# Fitting a helical minibinder to a GatB/YqeY domain

A lone tyrosine is the only aromatic residue in this binding site on a bacterial GatB/YqeY domain-containing protein. With a methionine and an alanine, it forms a small nonpolar patch on a helical surface otherwise rich in charged side chains.

The target sequence: MTIFENVNNALSESLKSKQSDRVLTLRAIVSAKKDKEIEKRTQDKKEVTDEDMISILNKMLKQRKESIEMYQKASRQDLVDKENAEIKIIEEFLPQQLSQEEVEKICNEAISNVGASSLKDMGKVMAVLKEKYLGKMDFSLAGKILKDKLKG

The starting design, a 91-residue minibinder: DSGETDDDRREIRQRIRQRLADLREAERNLEAKIAATIAEIRRVLNGEDDDLDEEEREDKLASLLFDLPYFLEARAKARRRMRQLRRQLAQ

Co-folded model of the target and the binder:
Amino acid sequence: MTIFENVNNALSESLKSKQSDRVLTLRAIVSAKKDKEIEKRTQDKKEVTDEDMISILNKMLKQRKESIEMYQKASRQDLVDKENAEIKIIEEFLPQQLSQEEVEKICNEAISNVGASSLKDMGKVMAVLKEKYLGKMDFSLAGKILKDKLKG
Amino acid sequence: DSGETDDDRREIRQRIRQRLADLREAERNLEAKIAATIAEIRRVLNGEDDDLDEEEREDKLASLLFDLPYFLEARAKARRRMRQLRRQLAQ
């Protein structure tokens, strides 16, 4: 099942069970997907992919985490709790993230498998990681690890 | 299905309005924290503090000077987010 299909199924279930706050968050995801769909038709007429959905969901998470920081500094724990509840709903539709230890192990294996020996090979290694671990791996973390290992 | 009805769009816009209200309230709390922090810095610099020795005064001042830019940055972020949300409502 695609990420968007999972979102639609969850929305239908939440409407039946009258989970109003959950419905509102899921509808925001659906609205963002529709906006992306319109954008893609204007450009290349491709459908919204799971990669697009992961990008949408991560953007929504970033916005909510930034709001939490502001609400914490404003001493508004009630608003922090509201944002955390929405974050948990959004996270249901993202793949489980690999830990730092798992990312490091995978980076080491990818370096070995590609035969990478220098920074010139970093693009090849990153391409392999992105193909296999899209949505499961923090690629900024992976890039930092690869840079350190291939630098020498 | 086409997904969104007029009621769905109204609910999304109402959610944006609620986020604006929450941010305004947070901004007001941050303004109060900024004013209080500035007032306390002035009291320490004017020697109006309660029987603190020099080390205690330096520590208190350092803490206040650490907090102030943190609150100022948070207020700026809240104002920027409110502008973004207002633009969304205008569309």

The binder's first helix makes most of the contacts. Its early turns meet the target around L24 and R27, and its later turns cross the patch formed by target M70, Y71 and A74. The second helix reaches the same patch and its neighbors.

Each step makes one or two substitutions in the template, meaning the best design so far. Nothing here is measured: the structures are computed, and every gain or loss in binding is a judgment drawn from how a structure prediction model rates the interface.

## The rim of the tyrosine patch

Step 1 combines K33->Q in the first helix with K77->D in the second, and the result is a predicted loss. In the template, binder K33 rests against target A74 and hydrogen-bonds to target S75, while binder K77 lies against target M70 and forms a salt bridge with target E69. Aspartate at 77 would face that glutamate with a like charge, a plausible penalty. The variant cannot be placed reliably on the target, however, and either substitution could be responsible.

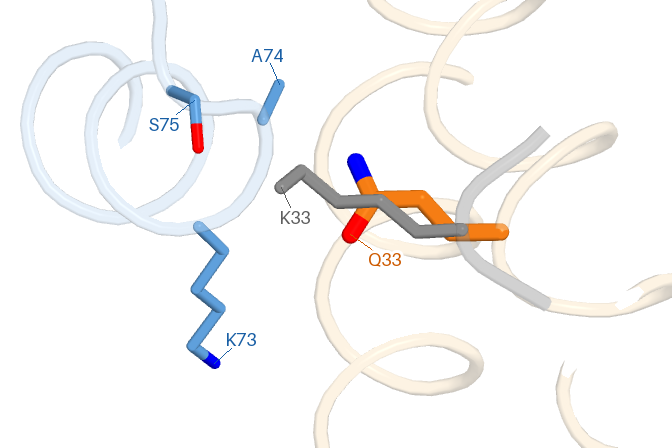
K33->Q beside target K73, A74 and S75, with the old side chain in gray, the new one in orange and the target's residues in blue. The close-ups each come from a single predicted structure, whose polar contacts are dashed; the text counts only contacts that most of the models share.

Step 2 tries L30->F and R81->Y, which also give a predicted loss. Binder L30, on the first helix, normally sits against target K73 and A74, and binder R81, on the second, against target Q63. Rigid rings may fit these spots less easily than the original side chains, though the modelled complex is too uncertain to show it. The starting design remains the template.

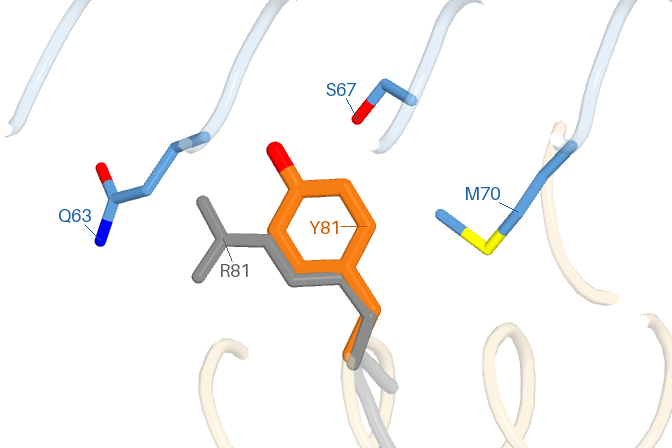
R81->Y near target Q63, S67 and M70, with the variant laid onto the earlier design's pose.

Step 3 makes one substitution in the binder's second helix, Y70->E, for a large predicted gain. The tyrosine only grazes target K73, whereas the glutamate forms a salt bridge with it. A lysine's charged tip is probably better served by a carboxylate than by a ring that hardly reaches it. With nothing else changed, the credit belongs to E70, which is carried forward.

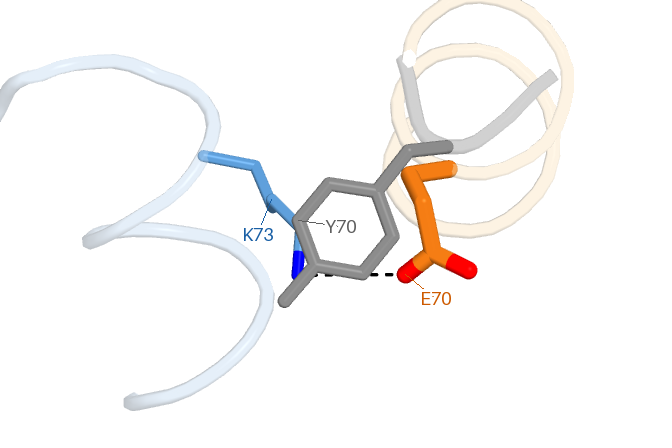
Y70->E next to target K73.

## Along the binder's first helix

In step 4, I12->Y and Q91->K leave predicted binding about the same. Binder I12 just brushes target R27, and the larger tyrosine settles against target S31. Nearby, binder R9 picks up a salt bridge with target D35. Position 91, at the binder's tail, has no lasting contact in either form. The added contacts bring no clear benefit, and neither substitution is kept.

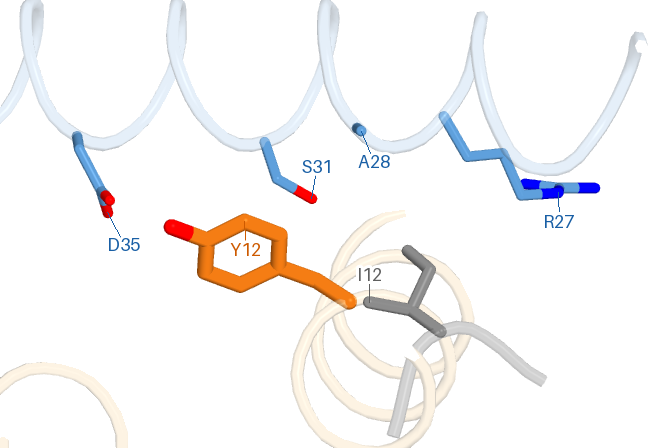
I12->Y among target R27, A28, S31 and D35.

Step 5 pairs A26->L with L30->F, and a large predicted loss follows. These binder positions lie one helical turn apart, with A26 against target Y71 and L30 against target K73 and A74. Once both are enlarged, the model finds no convincing arrangement for the complex. An alanine in contact with a ring implies a close approach, so crowding is a reasonable guess, although the two effects cannot be separated.

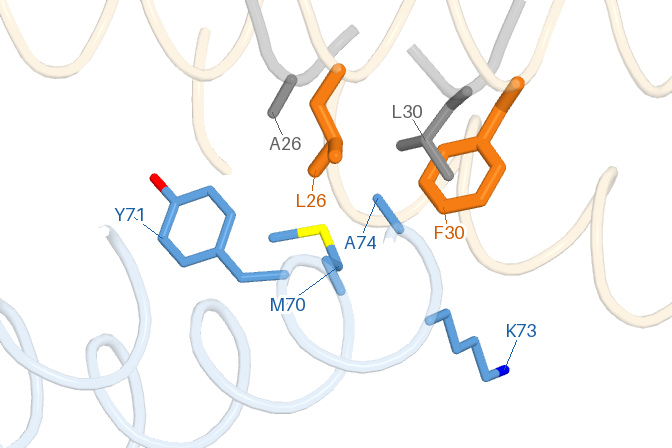
A26->L and L30->F facing target M70, Y71, K73 and A74.

Step 6, N29->G with L30->W, produces a large predicted loss as well. Binder N29 touches target A74 and hydrogen-bonds to its backbone, and glycine does neither. The tryptophan does reach target M70 in addition to K73 and A74, but the whole binder shifts. Binder D8 and E11 lose their salt bridges to target R27, which pairs with binder E4 instead. The bulky ring may be levering the helix out of place, and glycine, which tends to destabilize helices, may add to the cost.

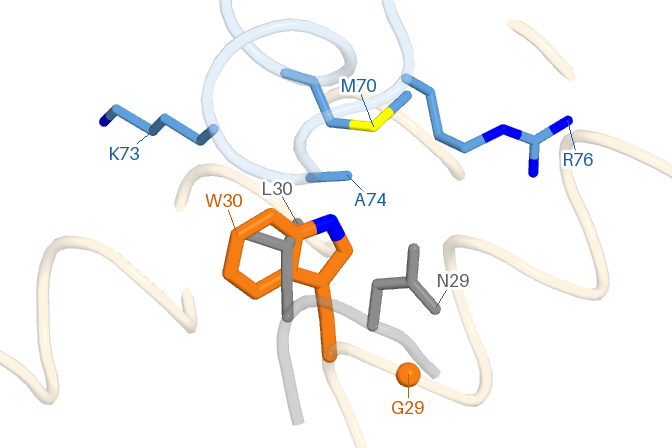
L30->W and N29->G with target M70, K73, A74 and R76.

## Around target Y71, A74 and R76

Step 7 changes the binder by K33->A and A74->V, and the outcome is a large predicted loss. Trimming binder K33 removes its hydrogen bond to target S75 and its contact with target K73 and A74. On the second helix, the new valine touches target E69 and M70 as well as K73, yet binder L30 comes away from target A74. The cause could be the missing lysine, the wider valine or both.

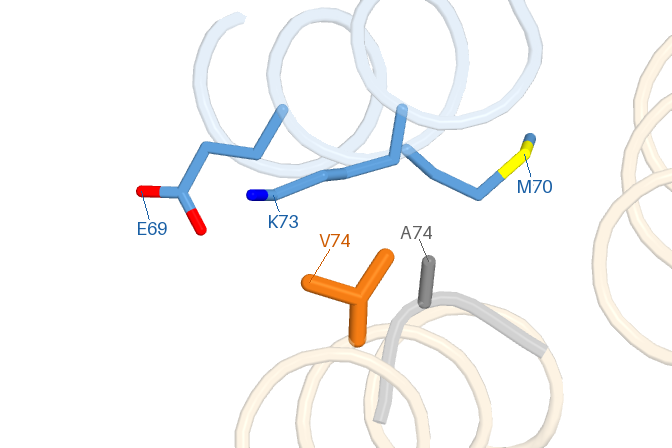
Binder A74->V against target E69, M70 and K73.

Step 8 tests L23->E alone and gives a large predicted loss. In the template, this first-helix leucine lies against target Y71, and with glutamate there the binder has no dependable placement. A carboxylate is costly to pull out of water and a poor partner for the face of an aromatic ring, so the position appears to need a nonpolar side chain.

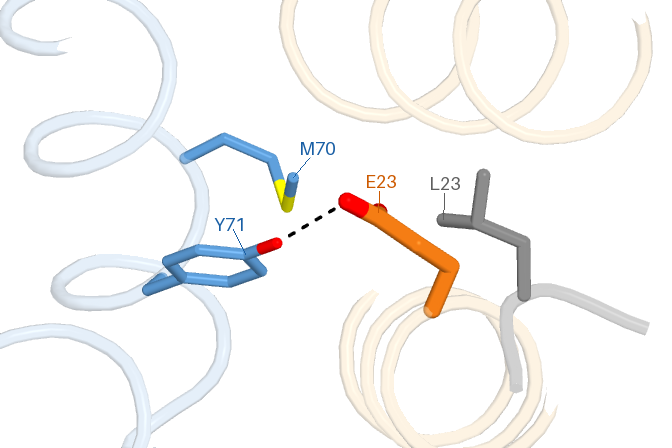
L23->E beside target M70 and Y71.

Step 9 introduces D8->E and N29->D, together a predicted gain. At binder position 8, the longer acid keeps the same packing and salt bridge with target R27. At 29, aspartate trades the asparagine's contacts with target A74 for a salt bridge to target R76. Binder G3 also gains a backbone hydrogen bond with target K34. The new charge pair is an appealing explanation, but neither substitution is tested alone. Both join E70 in the template.

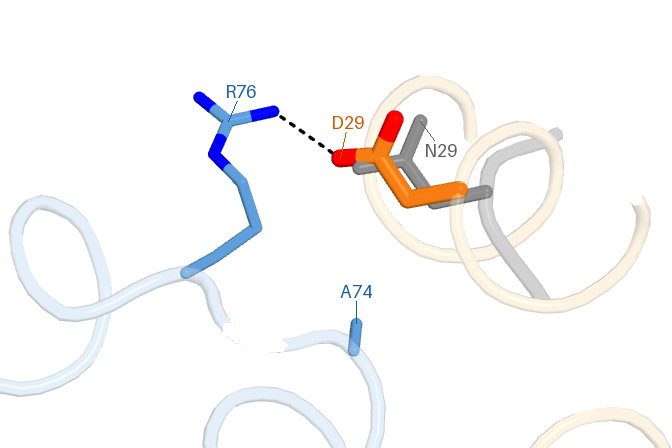
N29->D with target A74 and R76.

## The binder's N-terminal end and the helix it faces

Step 10 alters the binder's first residue, D1->M, with no appreciable predicted change. The aspartate makes only glancing contact with target R41, and the methionine finds no regular partner. The hydrogen bond between binder G3 and target K34 disappears too, which suggests it contributes little. The template keeps D1.

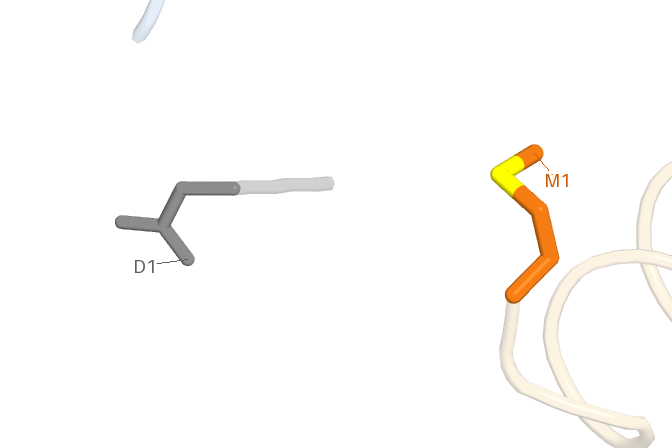
D1->M with the old binder laid onto the new pose and no target residue close enough to be drawn.

With E4->M and I12->R, step 11 yields a predicted gain. In the binder's opening loop, E4 hydrogen-bonds to target S31, while methionine lies along both S31 and K34 of the target. Binder position 12 goes from skimming target S31 to forming a salt bridge with target D35, a job suited to arginine's length and charge.

The neighbors adjust: binder E8 switches its salt bridge from target R27 to K34, and binder R15 moves from target L24 to A28. The benefit may come from either substitution or from this wider rearrangement, especially as a bridge to D35 also appears in step 4 without a gain. M4 and R12 are both carried forward.

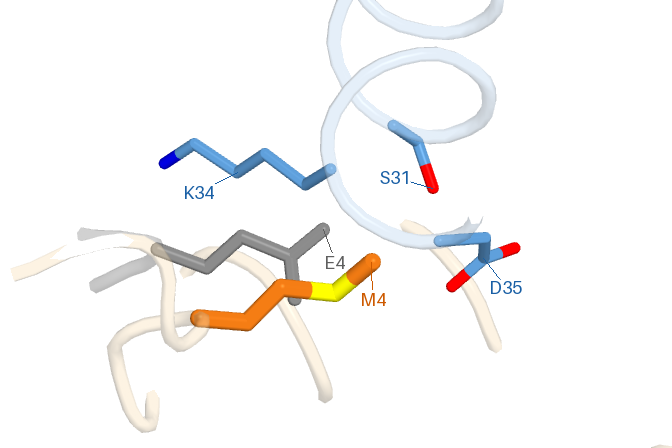
E4->M alongside target S31, K34 and D35.

Step 12 brings E11->F and R19->V, and the prediction stays roughly level. The phenylalanine gives up a salt bridge with target R27 but lies against both that arginine and target L24. The valine loses binder R19's bridges to target E83 and E86, while also escaping the like charge of target R64. Other binder residues fill in, with D7 pairing with target R27 and R15 with target E86, though R15 now sits near R64 itself. Such compensation may explain the even result. The template is unchanged.

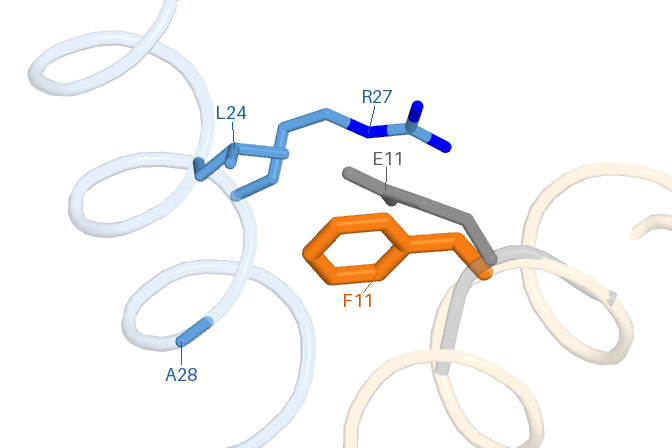
E11->F near target L24, R27 and A28.

## Side chains within reach of target M70

Step 13, L23->I plus K33->I, comes out as neither a predicted gain nor a loss. Binder I23 stays on target Y71 and adds target M70. Binder I33 loses the hydrogen bond to target S75 but still touches target A74, which the alanine of step 7 does not. Packing at 33 may therefore matter more than the hydrogen bond, though every change at that position comes with a second substitution. Neither isoleucine is kept.

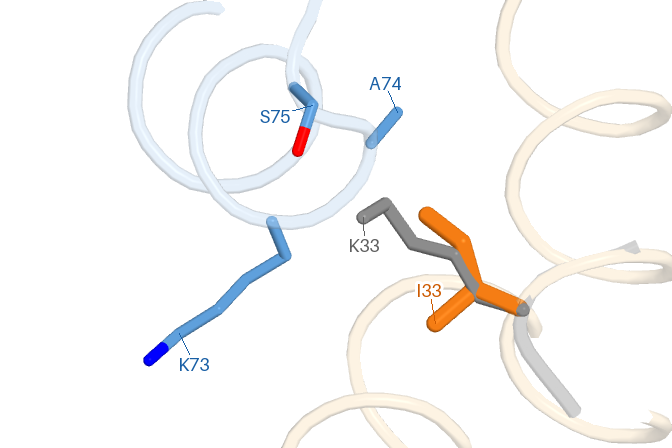
K33->I beside target K73, A74 and S75.

In step 14, L23->V on its own makes little predicted difference. The shorter side chain touches target M70 in place of Y71, and farther along the helix binder R12 gains a hydrogen bond to target S31. Read alongside the glutamate and isoleucine variants, this suggests that nonpolar character counts for more than exact shape at binder position 23. Leucine stays.

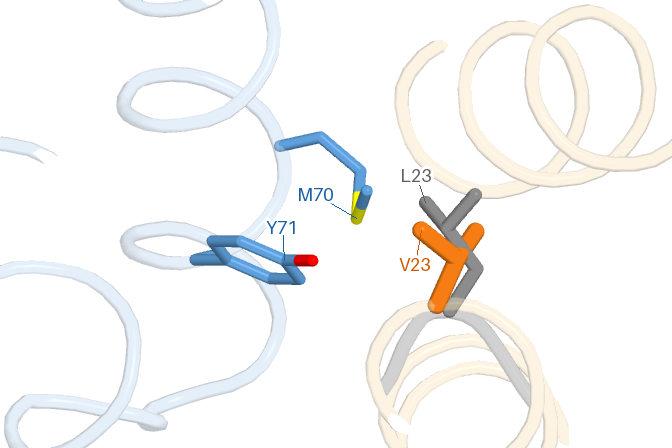
L23->V next to target M70 and Y71.

Step 15 combines M4->D with A78->I, and predicted binding is essentially unchanged. Aspartate replaces the methionine's packing on target S31 and K34 with a salt bridge to that lysine. On the binder's second helix, isoleucine makes firm contact with target M70, which alanine scarcely reaches. Both substitutions may be neutral, or one may offset the other, and neither is adopted.

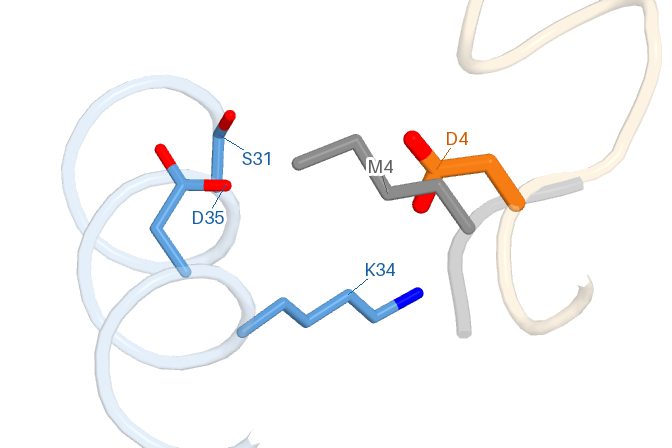
M4->D with target S31, K34 and D35.

## The whole interface

The best design overall is the one from step 11. It carries E4->M, D8->E, I12->R, N29->D and Y70->E, has a confidently modelled interface, and shows a large predicted gain over the start.

Its sequence: DSGMTDDERRERRQRIRQRLADLREAERDLEAKIAATIAEIRRVLNGEDDDLDEEEREDKLASLLFDLPEFLEARAKARRRMRQLRRQLAQ

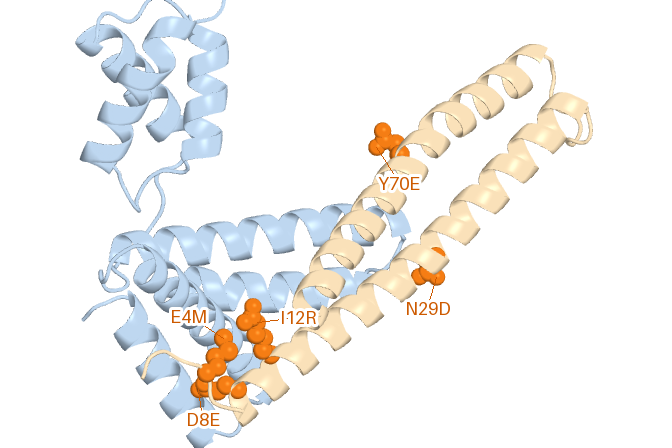
The whole final complex, with the target in pale blue, the binder in pale orange and the side chains that differ from the start as orange spheres.

At the tyrosine patch, the predictions favor modestly sized nonpolar side chains. Binder position 23 accepts leucine, isoleucine or valine, but not glutamate. Binder A26 and L30 suit the surface formed by target Y71, K73 and A74, and every variant that enlarges either is a predicted loss, always as part of a double substitution. Binder position 33 appears to need enough side chain to reach target A74, as lysine and isoleucine do.

Around the patch, the predictions favor complementary charges. The clearest case is glutamate at binder position 70, facing target K73. Binder D29 opposite target R76 and binder R12 opposite target D35 fit the same pattern, though each arrives with another substitution. Binder positions 1, 4, 11 and 19 look more forgiving.

The things to avoid, on this computed evidence, are an acid against target Y71, extra bulk at binder positions 26 and 30, and possibly an acid facing target E69. Added contact alone is a poor guide: the favored binder keeps a compact nonpolar center and meets the surrounding charges with their opposites.